A tryptophan on one of the target's loops sat at the heart of this site, close to an arginine on a helix. The target was a DUF6434 domain-containing protein from Hyphomicrobiales, and the binder was an antibody Fv.

Target: MNAFDWHADPISWATPITKSYRNTQNVRRYFTRECGDTFRFDRSFMAWLKDGREKTMRDAADEWIRRQAEKRKA

Starting design: VH: QVQLQQSGAELMKPGASVKISCKATGYTFTDDFMEWVKQRPGHGLEWIGEINPYSGKANYNEKFKGKATFTADTSSNTAYMQLSSLTSEDSAVYYCARQVSYRPQGNFYWGQGTSVTVSS VL: DIKMTQSPSSMYASLGERVTITCKASQDIVNFLSWFQQKPGKSPKTLIYRTSNLADGVPSRFSGSGSGQDYSLTISSLEYEDMGIYYCLQSFSKPYTFGSGTKLEIK

Here is the predicted structure of the unmutated complex.
């Protein structure tokens, strides 16, 4: 299988986050769809996302939503 | 249009193994996780686990580790669950299910269920 | 494991009545809560996801609410076709866990 193209390949819940991950407009469209218009790349979230632990784009969307819910409690 | 077609009912003896299939049509098989759920009267619904058909990696409920094994065949768009060392406690209806992402027109889709009966 | 305590286990209600079913989680599940309906001999059908989002094709008389540990499904005006068993599911933490179900019957 060829390397996943973060600029052009369809991103779904099952898509693994690998070392080739990049913050592209394709990725921004995915997160906006899954998380809503308030989604923003931020330093803390991106550090978690790129931490090398096995995760998928579903995990990333869910984690961002969880973080926003925690901010509302604070 | 989205359909999950499961294999037919199974009558099994204790100690045997059974493999249940779940053929997906109407969507891109590798886009979503496939969930597996057990339903037994008096015990409700239990999440067995899920498989990522893109990567082939599975997440199991610890309760079912060693009992259930998931595989996925992307050439036939079919997910499989094997249950090993069957006992009467494994008698249940088993569902595959596709959980659709948060989309305006998405739905959670279930297979029709596969009845497994383990007789003495 | 997160325990989901669903109430009531069964109930009778009249046509047109407002019906409320609840689920309490043993810890904060951050709105990762879905509701399903299952009719006899059929597979479950999704009603609500992420606490309050109505699934495609589900009548608007169904609604969901809640936060933290406490969640509710409401049917604003009961119809005959609403008989069945209702389940909640938390998807915050693995293993995902269901409530024990609520059997809804019309008298």
């Amino acid at each position: 299988m060829n390397a996943f193209d973060w600029h052009a390949d369809p991103i779904s819940w099952a898509t693994p986050i690998t070392k080739s991950y990049r913050n592209t407009q394709n990725v921004r469209r995915y997160f906006t769809r899954e998380c809503g218009d308030t989604f923003r790349f931020d330093r803390s979230f991106m550090a978690w996302l790129k931490d090398g632990r096995e995760k998928t784009m579903r995990d990333a969307a869910d984690e961002w939503i969880r973080r926003q819910a925690e901010k509302r409690k604070a | 249009q989205v359909q999950l077609q499961q294999s037919g009912a199974e009558l099994m003896k204790p100690g045997a193994s059974v493999k249940i299939s779940c053929k997906a049509t109407g969507y891109t098989f590798t886009d979503d996780f496939m969930e597996w759920v057990k339903q037994r009267p008096g015990h409700g619904l239990e999440w067995i686990g899920e498989i990522n058909p893109y990567s082939g990696k599975a997440n199991y409920n610890e309760k079912f580790k060693g009992k259930a094994t998931f595989t996925a065949d992307t050439s036939s768009n079919t997910a499989y669950m094997q249950l090993s060392s069957l006992t009467s406690e494994d008698s249940a209806v088993y569902y595959c299910a596709r959980q659709v992402s948060y989309r305006p027109q998405g739905n959670f889709y279930w297979g029709q269920g596969t009845s497994v009966t383990v007789s003495s | 494991d997160i325990k989901m305590t669903q109430s009531p286990s069964s109930m009778y209600a009249s046509l047109g009545e407002r019906v409320t079913i609840t689920c309490k989680a043993s810890q904060d599940i951050v709105n990762f809560l879905s509701w399903f309906q299952q009719k006899p001999g059929k597979s479950p059908k999704t009603l609500i996801y992420r606490t309050s989002n109505l699934a495609d094709g589900v009548p608007s008389r169904f609604s969901g609410s809640g936060s933290g540990q406490d969640y509710s499904l409401t049917i604003s005006s009961l119809e005959y076709e609403d008989m069945g068993i209702y389940y909640c599911l938390q998807s915050f933490s693995k293993p995902y866990t269901f409530g024990s179900g609520t059997k809804l019957e019309i008298k």

Every structure and outcome here came from computation, and nothing was measured. H: and L: mark the antibody's heavy and light chains, each numbered sequentially, while unprefixed residues belong to the target.

At the outset, the heavy chain met the Ser12–Pro16 loop, including that tryptophan, Trp13, and formed salt bridges to the arginine, Arg58, through H:Glu35 and H:Glu50. The light chain lay along the Asp62–Lys73 helix. Each step was compared with the parent sequence, the best design up to then.

## Step 1: H:R103E

H:Arg103, in CDR-H3, only grazed Arg33. The sequence containing H:R103E was predicted to bind far more loosely and had no reliable pose. Glutamate might seem a natural partner for Arg33, but neighboring Glu34 may have repelled it.

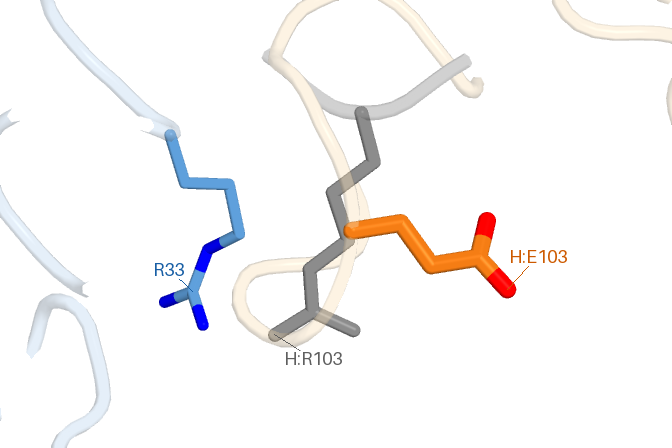
H:R103E beside Arg33, with the old side chain in gray, the new one in orange and target residues in blue. Dashes in these pictures mark polar contacts in a single prediction; a bond that most other predictions lack is treated as absent in the text.

## Step 2: H:V100S/P104R/N107A

Within CDR-H3, H:Val100 brushed Trp13, while H:Pro104 and H:Asn107 had no lasting contact with the target. When these substitutions went in, predicted affinity rose, and the variant became the parent sequence.

H:Ser100 still only brushed Trp13, and the others stayed clear. A change in loop shape could account for the gain, though no single substitution could be credited.

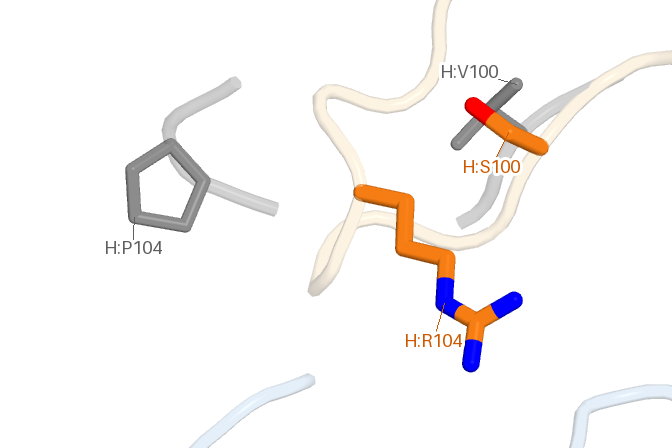
H:V100S and H:P104R, with no target residue near enough to draw.

## Step 3: H:Q99L

H:Gln99 rested against Trp13. Compared with the parent sequence, H:Q99L produced much looser predicted binding, with no dependable pose. Leucine usually suits an aromatic neighbor, but with charged Arg58 nearby, this spot may have favored a polar amide.

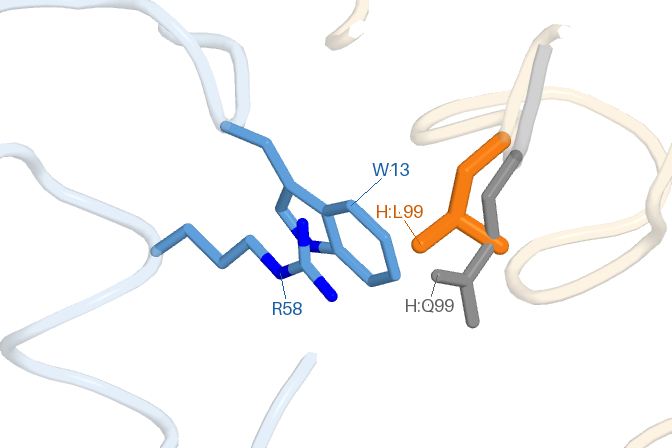
H:Q99L with Trp13 and Arg58.

## Step 4: H:Q105G

H:Gln105, also in CDR-H3, made no consistent target contact. With H:Q105G, predicted binding improved greatly, and this became the new parent sequence.

Glycine made no contact either. Its small size and backbone freedom may have helped the loop settle against the target.

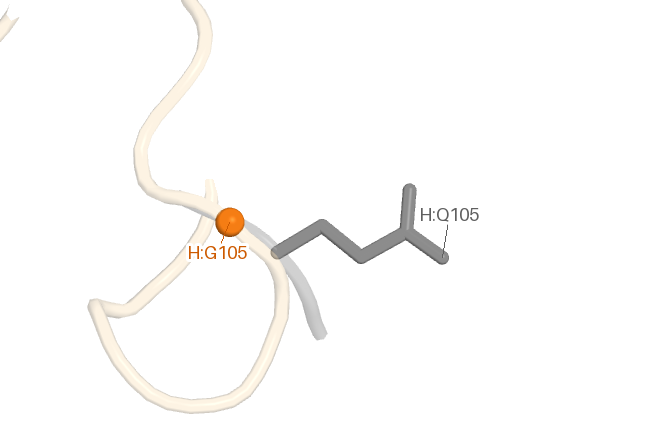
H:Q105G, with no target residue within drawing range.

## Step 5: H:F33W/K57N/S101M

H:Phe33 lay against Thr56 and Arg58, H:Lys57 formed a salt bridge with Glu54, and H:Ser101 touched Trp13 while hydrogen bonding to Glu34. The substitutions left the antibody a much weaker binder in the model.

H:Trp33 kept Arg58 but lost Thr56, and H:Asn57 traded the salt bridge for a hydrogen bond. H:Met101 touched Ser12 and Trp13 but gave up the Glu34 bond, and H:Tyr102 stopped packing against Asp62. The added bulk apparently did not repay these losses.

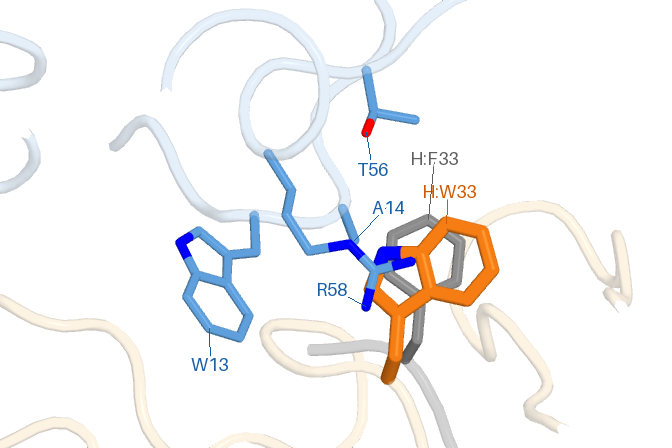
H:F33W among Trp13, Ala14, Thr56 and Arg58.

## Step 6: H:D31Y/N52E/S101A

H:Asp31 hydrogen bonded through its backbone to Ser12, Trp13 and Ala14. H:Asn52 bonded to the Ala14 backbone, and H:Ser101 to Glu34. The sequence containing H:D31Y/N52E/S101A was predicted to bind far more loosely.

No reliable pose emerged. Glutamate and alanine lack the side-chain hydrogen bond donors they replaced, and tyrosine may have crowded the target loop.

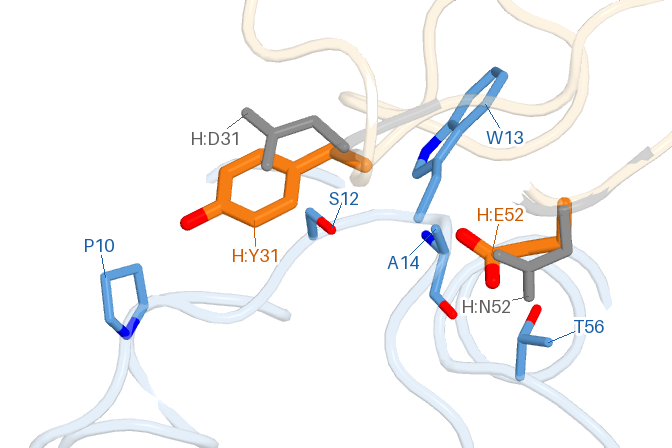
H:D31Y and H:N52E, overlaid on the parent sequence's pose, near Ser12, Trp13 and Ala14.

## Step 7: H:F33W/Y54W/L:F92T

H:Phe33 covered Thr56 and Arg58, H:Tyr54 covered Ala14 and Pro16, and L:Phe92 leaned on Arg66. When all were replaced, predicted affinity fell steeply, and the model found no convincing pose. The larger heavy-chain rings may have fitted poorly, but their effect could not be separated from that of L:F92T.

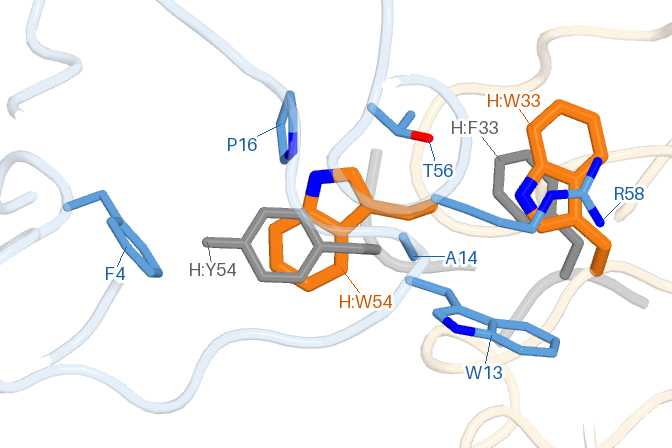
H:F33W and H:Y54W around Trp13, Ala14, Pro16, Thr56 and Arg58.

## Step 8: H:N52T/L:D28I/L:F92T

H:Asn52 bonded to Ala14, L:Asp28 paired with Lys73 despite nearby Glu70, and L:Phe92 lay on Arg66. Against the parent sequence, these substitutions produced much looser predicted binding and an uncertain pose. Isoleucine cannot form a salt bridge, and threonine may have been too short to reach Ala14.

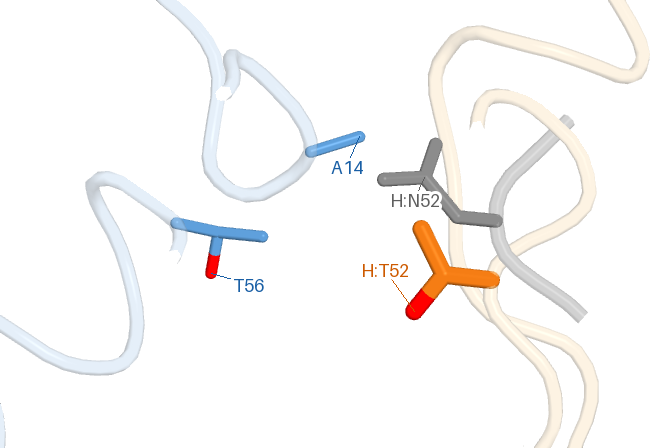
H:N52T next to Ala14 and Thr56.

## Step 9: H:Q99L/H:Y102E/L:F92Y

H:Gln99 touched Trp13 and L:Phe92 touched Arg66. H:Tyr102 nestled against Trp13, Asp62 and Ile65, hydrogen bonding to Asp62 and, through its backbone, to Glu34. With these substitutions, predicted binding weakened sharply.

H:Leu99 and L:Tyr92 kept their partners, but H:Glu102 lost hold of the target, plausibly repelled by Glu34 and Asp62. The H:Glu35–Arg58 salt bridge also broke. H:Q99L had already scored poorly alone, so position 102 could not take all the blame.

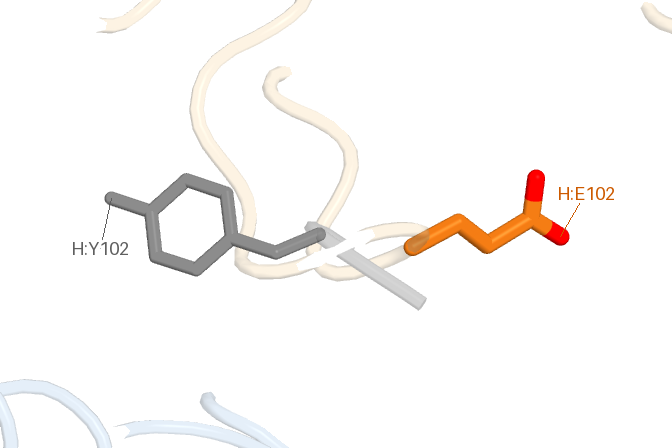
H:Y102E, with the parent sequence overlaid on the variant's pose and no target residue near enough to draw.

## Step 10: H:Q99L/H:S101G/L:F92T

H:Gln99 and H:Ser101 both pressed on Trp13, with the serine also bonding to Glu34, and L:Phe92 lay on Arg66. The substitutions left the antibody a weaker predicted binder.

H:Leu99 and H:Gly101 merely grazed Trp13, and H:Tyr102 let go of Asp62. However, L:Thr92 hydrogen bonded to Arg66, and L:Tyr96 to Arg58. Those new bonds may have softened the loss.

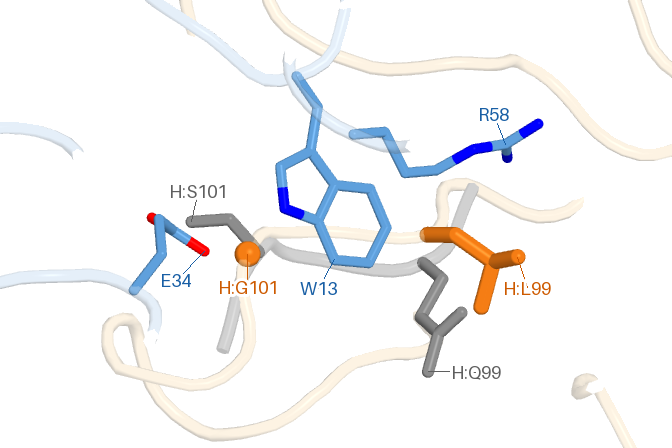
H:S101G and H:Q99L with Trp13, Glu34 and Arg58.

## Step 11: H:G105R

H:Gly105 stood clear of the target. The sequence containing H:G105R was predicted to bind more loosely.

The arginine reached Trp13 and formed a salt bridge with Asp62, but came near the like-charged Arg58. Meanwhile, the H:Asp31–Trp13 and H:Ser101–Glu34 hydrogen bonds disappeared. Glycine had now outranked both glutamine and arginine, suggesting that a long side chain here disturbed the fit.

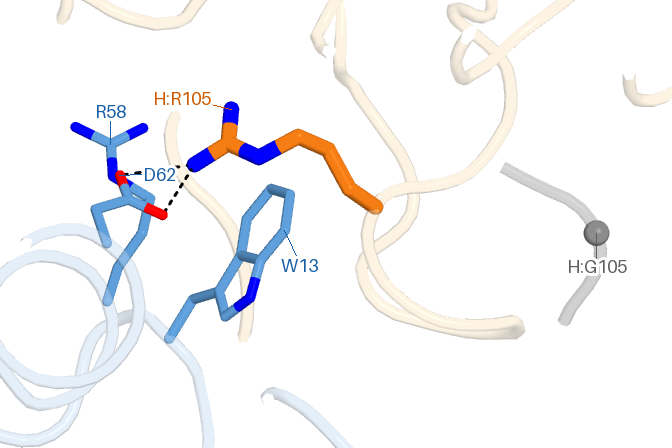
H:G105R near Trp13, Arg58 and Asp62, with the parent sequence overlaid on the variant's pose.

## Step 12: H:F33V/H:Y54G/L:V30S

H:Phe33 rested on Thr56 and Arg58, H:Tyr54 on Ala14 and Pro16, and L:Val30 on Arg66. When these smaller residues went in, predicted affinity dropped far, and no trustworthy pose remained. Together they probably removed too much nonpolar surface.

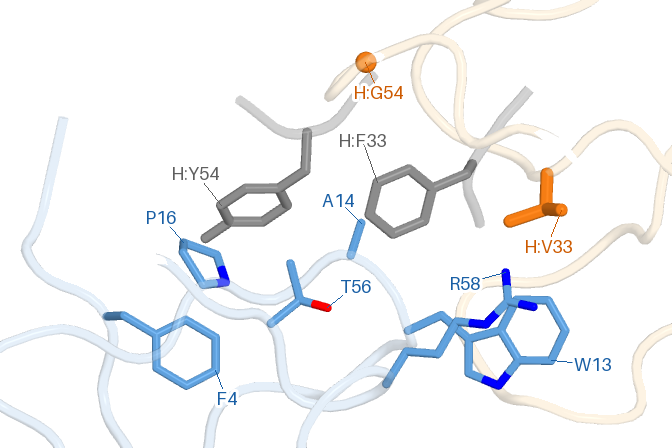
H:F33V and H:Y54G around Trp13, Ala14, Pro16, Thr56 and Arg58.

## Step 13: H:D32W

H:Asp32, in CDR-H1, lightly touched Trp13 and Ala14. Relative to the parent sequence, H:D32W produced far looser predicted binding.

The new ring packed against Trp13, but H:Asp31 lost its backbone bond to that residue, H:Phe33 left Thr56, and H:Tyr54 left Ala14. Its bulk seemed to have pushed the neighbors out of place.

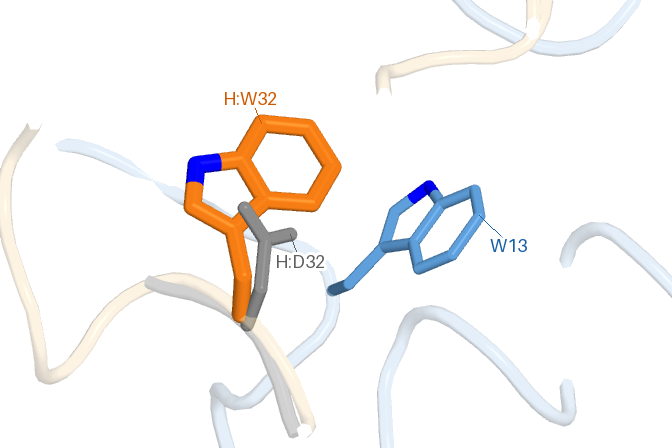
H:D32W beside Trp13.

## Step 14: H:Y54R/L:F32L/L:Y96F

H:Tyr54 lay over Ala14 and Pro16, L:Phe32 pressed on Asp62, and L:Tyr96 skimmed Arg58. With these substitutions, predicted binding weakened greatly.

H:Arg54 kept Ala14 and bonded to Thr15 but lost Pro16. L:Leu32 only brushed Ile65, while L:Phe96 still skimmed Arg58. Despite a new L:Asp28–Arg72 salt bridge, the interface appeared to have slipped, as H:Tyr102 left Trp13 and H:Ser101 lost its Glu34 bond.

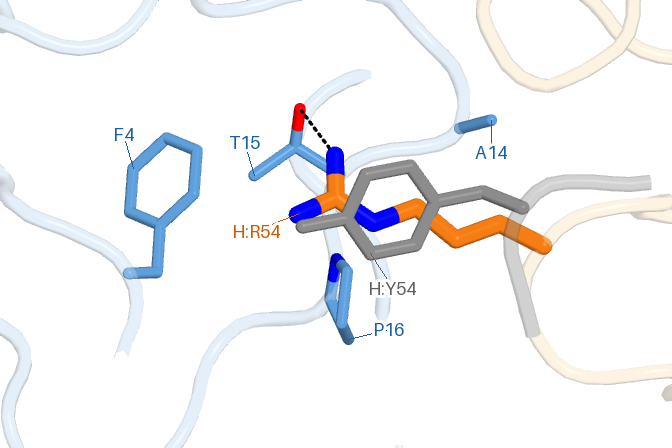
H:Y54R with Phe4, Ala14, Thr15 and Pro16.

## Step 15: L:V30T

L:Val30, in CDR-L1, sat against Arg66. L:V30T left the antibody a far weaker predicted binder.

Threonine touched Ala69 instead. Its hydroxyl may have suited the nonpolar stem of Arg66 less than valine's methyl did, though the contacts hardly explained so large a drop.

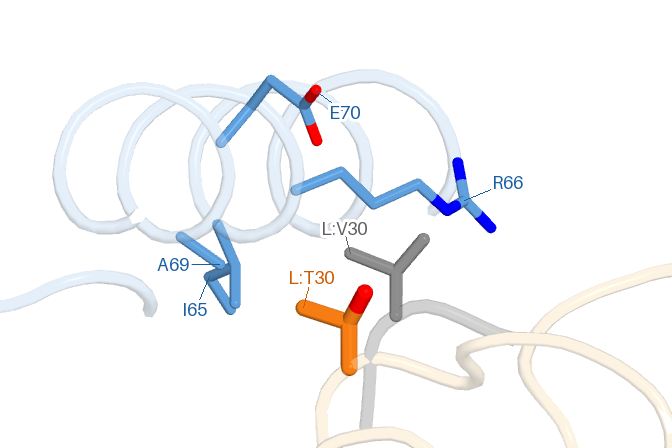
L:V30T alongside Ile65, Arg66, Ala69 and Glu70.

## Step 16: L:Y96P

L:Tyr96, in CDR-L3, made only glancing contact with Arg58. The sequence containing L:Y96P was predicted to bind about as tightly, and the parent sequence was kept. Proline had no lasting target contact, suggesting that the tyrosine had contributed little.

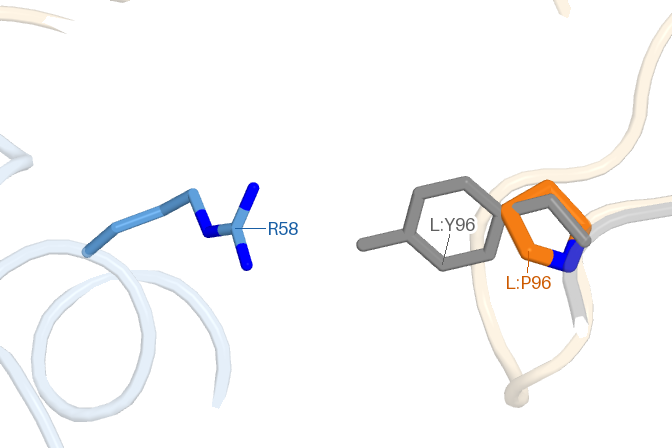
L:Y96P near Arg58.

## What the predictions favored

The best design came from step 4 and carried H:V100S/P104R/Q105G/N107A. It had a confidently modelled interface and far better predicted binding than the start.

Final design: VH: QVQLQQSGAELMKPGASVKISCKATGYTFTDDFMEWVKQRPGHGLEWIGEINPYSGKANYNEKFKGKATFTADTSSNTAYMQLSSLTSEDSAVYYCARQSSYRRGGAFYWGQGTSVTVSS VL: DIKMTQSPSSMYASLGERVTITCKASQDIVNFLSWFQQKPGKSPKTLIYRTSNLADGVPSRFSGSGSGQDYSLTISSLEYEDMGIYYCLQSFSKPYTFGSGTKLEIK

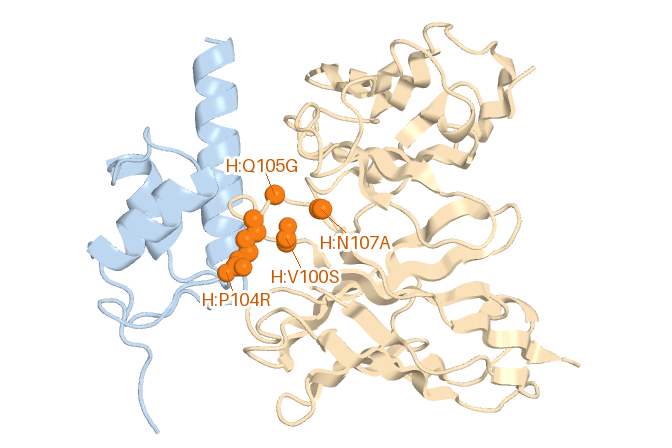
The final complex, with the target in pale blue, the binder in pale orange and side chains that differ from the start as orange spheres.

Both gains came from CDR-H3 positions with little or no target contact, most clearly glycine at H:105. In the final model, H:Tyr102 spanned Trp13, Asp62 and Ile65, while H:Arg103 lay against Arg33 and bonded to Glu34 through its backbone, contacts not evident at the start.

Around Trp13 and Ala14, the predictions favored polar H:Gln99, small hydrogen-bonding H:Ser101 and H:Asn52, and undisturbed backbone bonds from H:Asp31. The best model also kept aromatic rings at H:33, H:54, L:32 and L:92, nonpolar L:Val30, acids at H:35 and H:50 for Arg58, H:Lys57 for Glu54, and L:Asp28 for Lys73. Many of these were changed only in groups or not at all, so their individual importance remained uncertain. L:96 tolerated losing its aromatic ring.

The predictions argued against glutamate at H:103 and probably H:102, leucine at H:99, a polar residue at L:30, and bulk at H:32 or H:105, where reaching Trp13 came at the expense of existing contacts.